The starting design is a three-helix minibinder of 78 residues that lays its first helix across the bacteriophage SP-beta YorD domain-containing protein. All structures and binding effects described here, however plausible, are computed rather than measured.

Target sequence: MDIATAIHNLKPEYEFGIEYVVEDINGTLTLTWLQDIEDKPTDEEIDAKIIELQADWDNQEYVRERIKKYPSIEEQLDMQYWDSVNGTTTWADKIAEIKSAHPKT

Starting binder: DEELERAEEFLRRNGRAAGRFYRRLVEFGEMTVEEAEAALDRAIENIERISRERGVSPAYYERFIEAFYRAFLEAAEQ

Predicted starting complex, target first:
């Protein structure tokens, strides 16, 4: 997570390039405010938000990994159709396999 | 000329940061690709508007836009 992402979360009404800008110099980020705004988040608030968003992101890794593995909706419908025709459980087995491989954290 | 080169480099640095930021918002599901493209368009329009207000000729502010845009795309692809 980074400065711009944290500001977007704290002040979704602010837009990069209007109220503030960020420079990326070899991965080092520097914030510059373009307007004198009374309600802007403090550096401390931004830093705390970065930590919070990073923790939230890390806790959702299992969801992101499952999404990469799920068949397309079209494929899932096709699997369910043929399971009905053939009396098989290939769709349910595939979904269970993916969820077991990427358990909820 | 030195001031113009500094502005160009500043916008390149901004473009990198913006490209990374919007890519992450799309990855987080906080923004669609279409919304990110609209934000990029607004950023470019803002660079042009500010340049015109400051009397910067098209030859120079087109360089500013190019520096920002190329850095944005490069960062967004990482």
């Amino acid at each position: 997570m980074d400065i711009a992402t944290a500001i977007h979360n704290l002040k979704p009404e602010y837009e990069f390039g209007i109220e503030y800008v960020v420079e990326d110099i070899n991965g080092t980020l520097t914030l510059t405010w373009l307007q004198d705004i009374e309600d802007k988040p403090t550096d401390e608030e931004i830093d705390a938000k970065i930590i919070e968003l990073q923790a939230d992101w890390d806790n959702q890794e299992y969801v992101r990994e499952r999404i990469k593995k799920y068949p397309s909706i079209e494929e899932q419908l096709d699997m369910q159709y043929w399971d009905s025709v053939n009396g098989t459980t290939t769709w349910a087995d595939k979904i269970a396999e993916i969820k077991s491989a990427h358990p909820k954290t | 000329d030195e001031e113009l080169e500094r502005a160009e480099e500043f916008l390149r640095r901004n473009g990198r940061a913006a490209g990374r930021f919007y890519r992450r918002l799309v990855e987080f599901g906080e923004m669609t690709v279409e919304e990110a493209e609209a934000a990029l368009d607004r950023a470019i329009e803002n660079i042009e508007r500010i340049s015109r207000e400051r009397g910067v000729s098209p030859a120079y502010y087109e360089r500013f836009i190019e520096a920002f845009y190329r850095a944005f795309l490069e960062a967004a692809e990482q």

At one end of that helix, binder F10, R13, N14 and R16 meet the target strand spanning V21 to D24. In the middle, binder A17, A18, F21 and Y22 surround target F16. Farther along, binder F21, L25 and F28 cover target M1, A4, T5, H8 and W57. From the second helix, binder R42 pairs with target E15. Each design is compared with the parent sequence, the best one so far.

F21->W with F28->Y likely disfavors complex formation, by the prediction. The original rings cover target A4, T5, H8 and F16, and M1, T5 and W57, respectively. The variant has no reliable placement, so crowding by the larger side chains is only a guess.

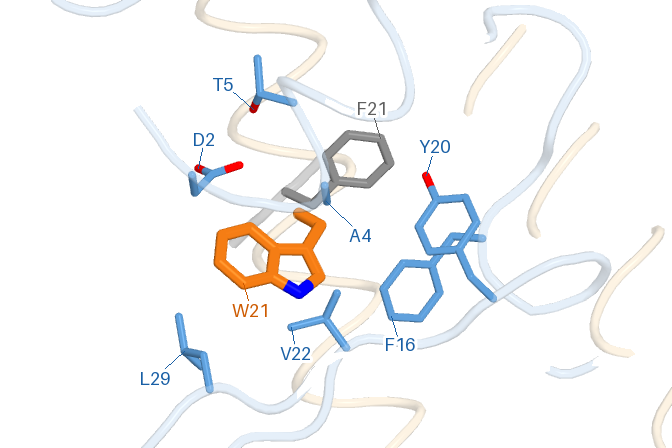
F21->W near target A4, T5 and F16, with the old side chain gray, the new one orange and target residues blue. Only one of the repeated predictions is pictured each time, with dashes for its possible hydrogen bonds; the discussion ignores those that don't recur across predictions.

Taken on its own, F28->I appears to favor predicted binding greatly. Isoleucine keeps target M1 and W57 but releases T5, while binder R20, R24 and E27 gain contacts with target L29, M1 and W57, respectively. A smaller hydrophobic side chain may let the helix settle more closely. This becomes the parent sequence.

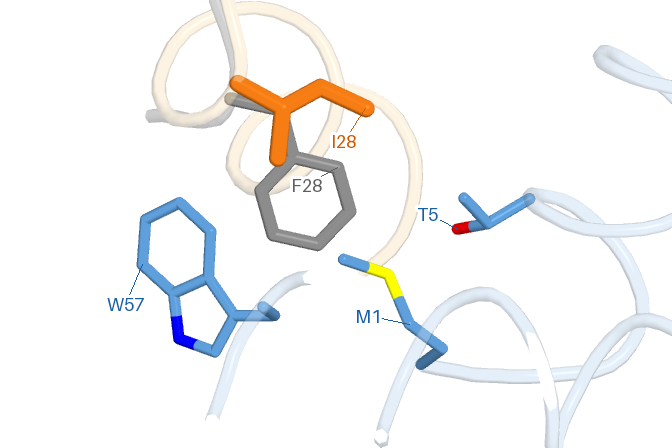
F28->I beside target M1, T5 and W57.

If A18->F is introduced, binding is expected to weaken sharply. Alanine rests against target F16, and with phenylalanine no dependable complex emerges. A space suited to a methyl group probably cannot hold a ring.

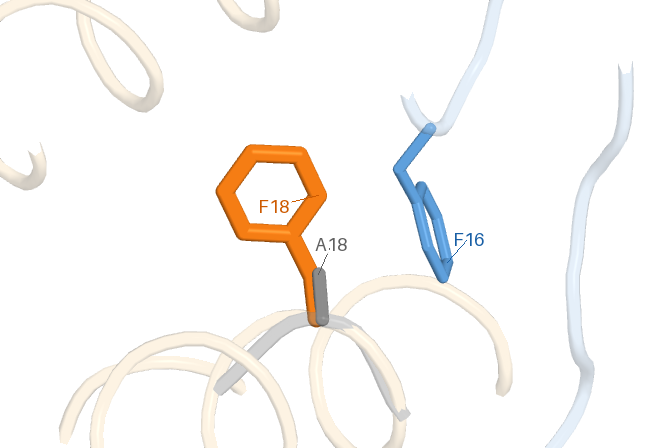
A18->F beside target F16.

In this binder, F21->H with A43->V boosts predicted binding. Histidine retains target A4 and F16 but leaves T5 and H8, while valine reaches target G17 and I18, where alanine had no lasting contact. The binder shifts: its Y22 hydrogen-bonds to the backbone of target F16 and its R24 pairs with target D2, while its F10 and R13 lose packing against target E23. Both replacements are carried forward, their separate contributions unknown.

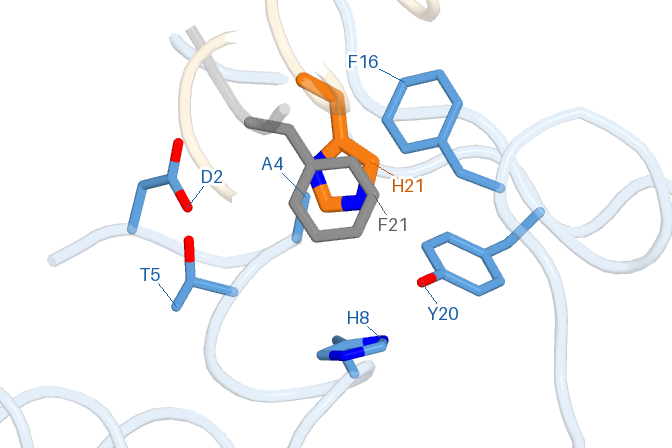
F21->H among target A4, T5, H8 and F16.

Versus the parent sequence, F10->T with L25->V is predicted to bind far worse. Binder F10 only grazed target L34, but L25 rested on target H8, and neither new residue holds a contact. Binder H21 also loses target A4, and binder I28 loses target M1 and W57. Valine may be too short to support this end of the helix, though the threonine could contribute.

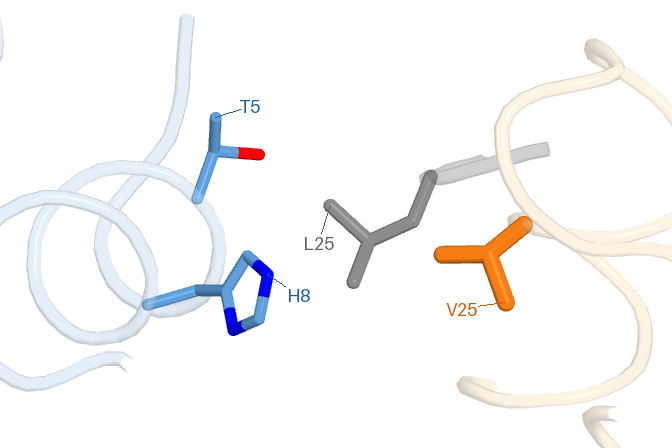
L25->V near target T5 and H8.

The computed effect of R24->N, I28->L and N46->D together is strongly unfavorable. Leucine still touches target M1 and W57. At position 24, a salt bridge to target D2 gives way to hydrogen bonds with D2 and T5, and position 46 loses target I18. Removing a positive charge and adding a negative one may suit this acidic target poorly, but no replacement is isolated.

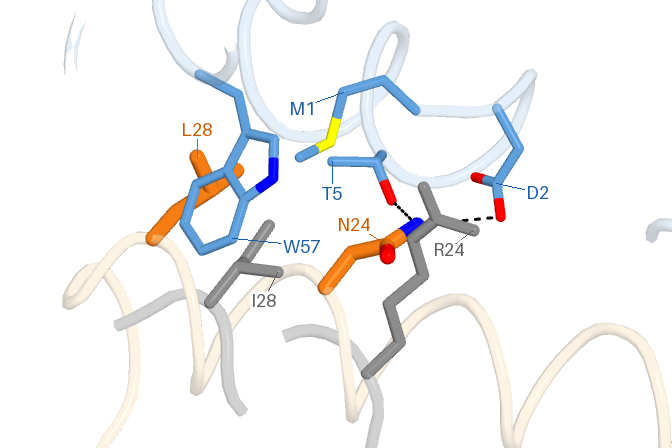
R24->N and I28->L near target M1, D2, T5 and W57.

R24->K with I28->F likely disfavors complex formation, and by a large predicted margin. The parent's contacts with target D2, M1 and W57 give way to an uncertain arrangement. Lysine keeps the charge, and phenylalanine has already fared much worse than isoleucine here, so suspicion falls on the ring without clearing the lysine.

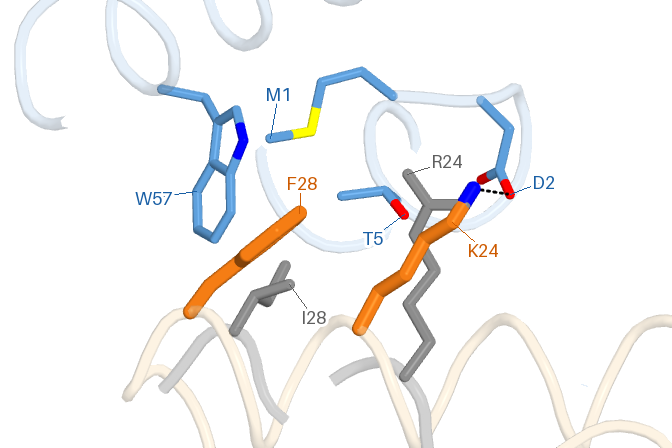
R24->K and I28->F near target M1, D2, T5 and W57.

By itself, I28->A appears to disfavor modelled binding. Alanine no longer reaches target M1 or W57, and binder H21 and L25 lose target A4 and H8. Binder F10 gains target T32 and L34, evidently without compensating. Position 28 seems to need enough nonpolar bulk to span the gap.

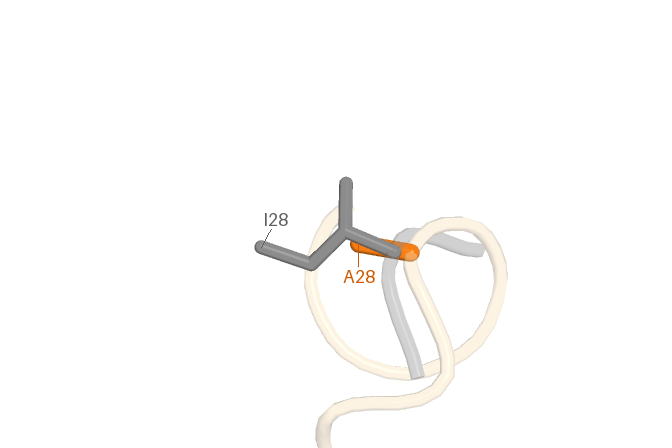
I28->A, with the old binder laid onto the new pose and no target residue close enough to be drawn.

If F10->I is introduced, binding is expected to stay about the same. Only a glancing contact with target L34 disappears, suggesting that this ring contributes little. The parent sequence stands.

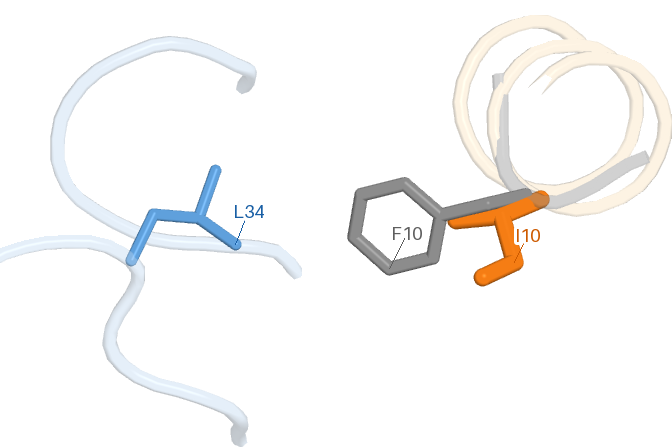
F10->I near target L34.

In this binder, the combination of N14->V, E30->Q and R52->K boosts computed binding. Valine lies against target V21 as asparagine did, offering a nonpolar partner to a nonpolar side chain. Glutamine hydrogen-bonds to target N9, whereas glutamate only brushed target H8, and it removes a negative charge. Position 52 has no persistent contact in either form. The credit cannot be divided, and all three enter the parent sequence.

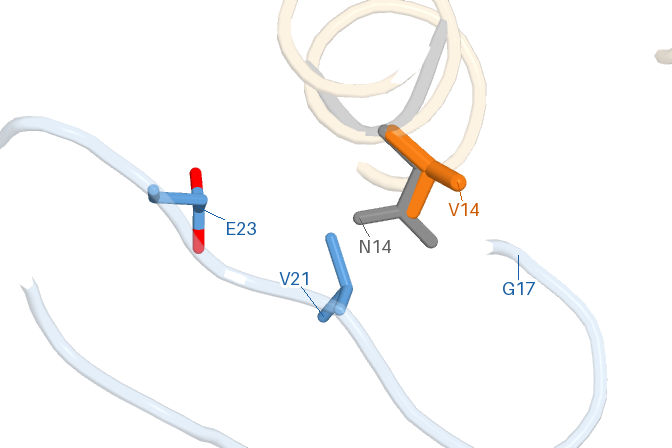
N14->V near target G17, V21 and E23.

Versus that parent, F10->Y is predicted to bind about equally well, and is not retained. Either ring just skims target L34. Binder R20 loses its salt bridge to target D24 and binder Y22 its hydrogen bond to target E15, with no evident cost.

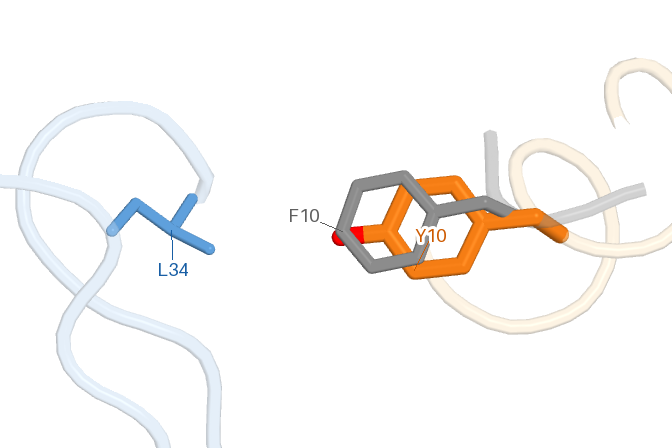
F10->Y near target L34.

The modelled effect of A18->G with I28->M is neutral. Glycine nearly loses target F16, while flexible methionine covers target M1 and W57 and adds T5. Binder F10 and R13 regain target E23, but binder Y22 loses its hydrogen bonds to target E15 and F16. Gains and losses may cancel, and the parent sequence remains.

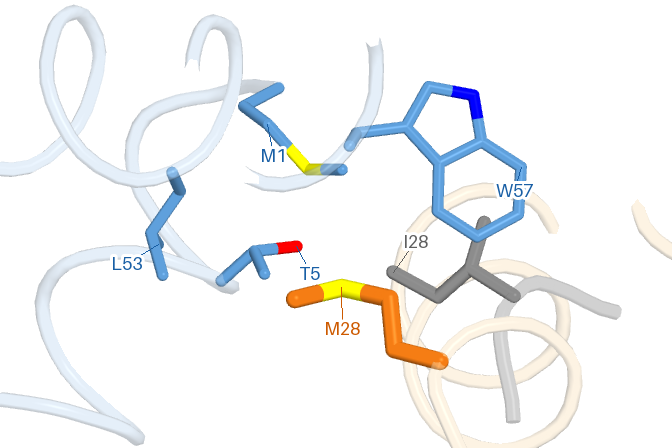
I28->M among target M1, T5, L53 and W57.

Together, A17->Q, A18->G and E62->Q likely leave complex formation unaffected in the prediction. Glutamine 17 extends alanine's contact with target F16 to V22 and E23, glycine again loosens contact with F16, and position 62 stays off the interface. Position 17 apparently has room for a longer side chain, but nothing is carried forward.

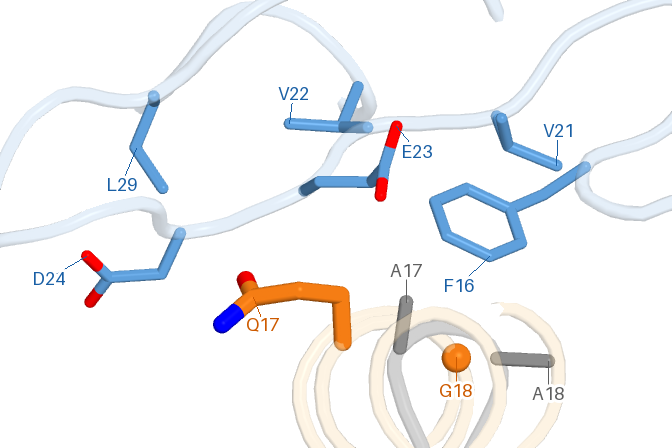
A17->Q and A18->G near target F16, V22 and E23.

Taken as a pair, H21->F and V43->A appear neutral for predicted binding. Phenylalanine adds target H8 to A4 and F16, while alanine leaves target G17 and scarcely reaches I18. This reverses an earlier gain without a clear penalty, which the contacts do not explain; the pair's value may depend on the replacements adopted since. The parent keeps H21 and V43.

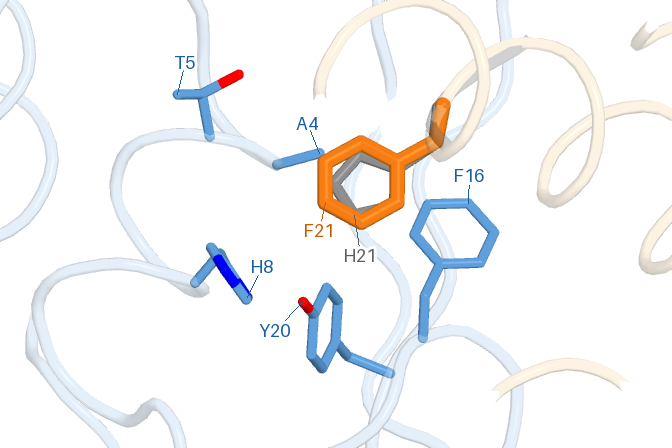
H21->F among target A4, T5, H8 and F16.

If R49->K is introduced, binding is expected to change little. Neither side chain engages the target steadily, and the charge is conserved. Arginine stays.

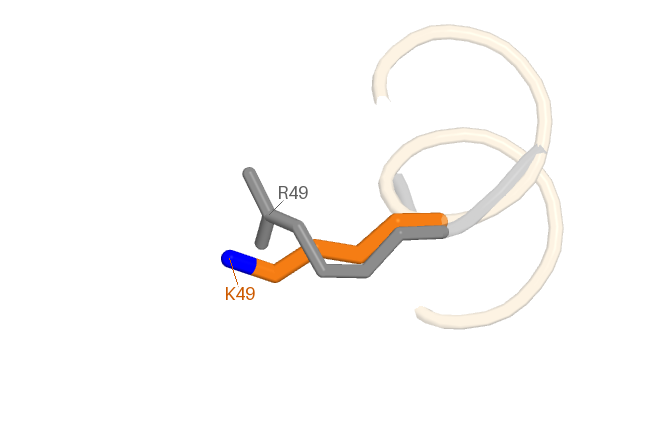
R49->K, with no target residue close enough to be drawn.

In this binder, combining A18->L, L25->Y and M31->Y sharply reduces predicted binding. Leucine 18 still touches target F16, but position 25 trades packing on target T5 and H8 for a hydrogen bond to T5, and position 31 loses its faint contact with target H8. Binder H21 loses target A4, and binder Y22 both hydrogen bonds. Added bulk may displace the helix, as suspected for A18->F, though the blame cannot be assigned to one position.

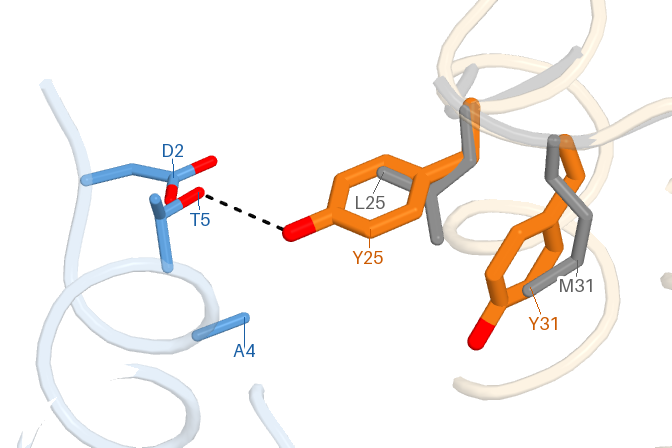
L25->Y and M31->Y near target D2, A4 and T5, with the old binder laid onto the new pose.

The best design carries N14->V, F21->H, F28->I, E30->Q, A43->V and R52->K. It has a confidently modelled interface and is predicted to bind far better than the start.

Final binder: DEELERAEEFLRRVGRAAGRHYRRLVEIGQMTVEEAEAALDRVIENIERISKERGVSPAYYERFIEAFYRAFLEAAEQ

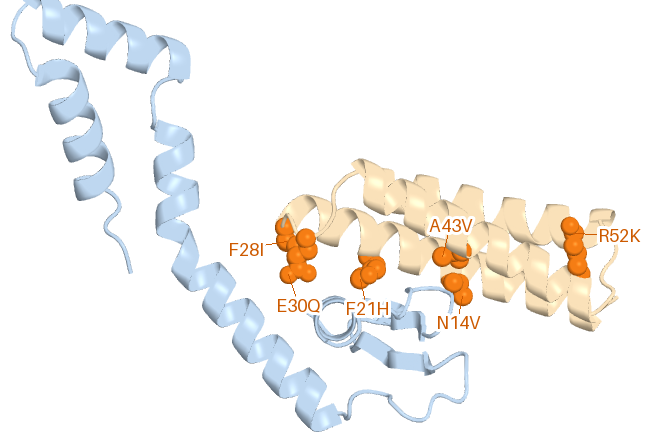
The final complex, with the target pale blue, the binder pale orange and side chains that differ from the start as orange spheres.

For this target, the predictions favor a helix that fits closely over F16 and the patch around M1 and W57. The clearest preference is at binder position 28, for a medium-sized aliphatic side chain: isoleucine does best, methionine is tolerated alongside G18, and phenylalanine and alanine fall short. Position 18 is best kept small against target F16. Position 21 accepts histidine or phenylalanine over target A4 and F16, and leucine at 25 covers target T5 and H8. Binder V14 on target V21 and V43 on target G17 and I18 extend the packing, though neither is tested alone.

Around this core, the favored design pairs binder R13, R20, R24 and R42 with target E23, D24, D2 and E15, respectively. Binder Y22 hydrogen-bonds to target E15 and the F16 backbone, and binder Q30 to target N9. Positions 10 and 49 tolerate similar side chains. The predictions argue against bulk at 18 and against a ring or a very short side chain at 28. More tentatively, since these changes come only in combinations, they discourage tryptophan at 21 and giving up L25, R24 or N46.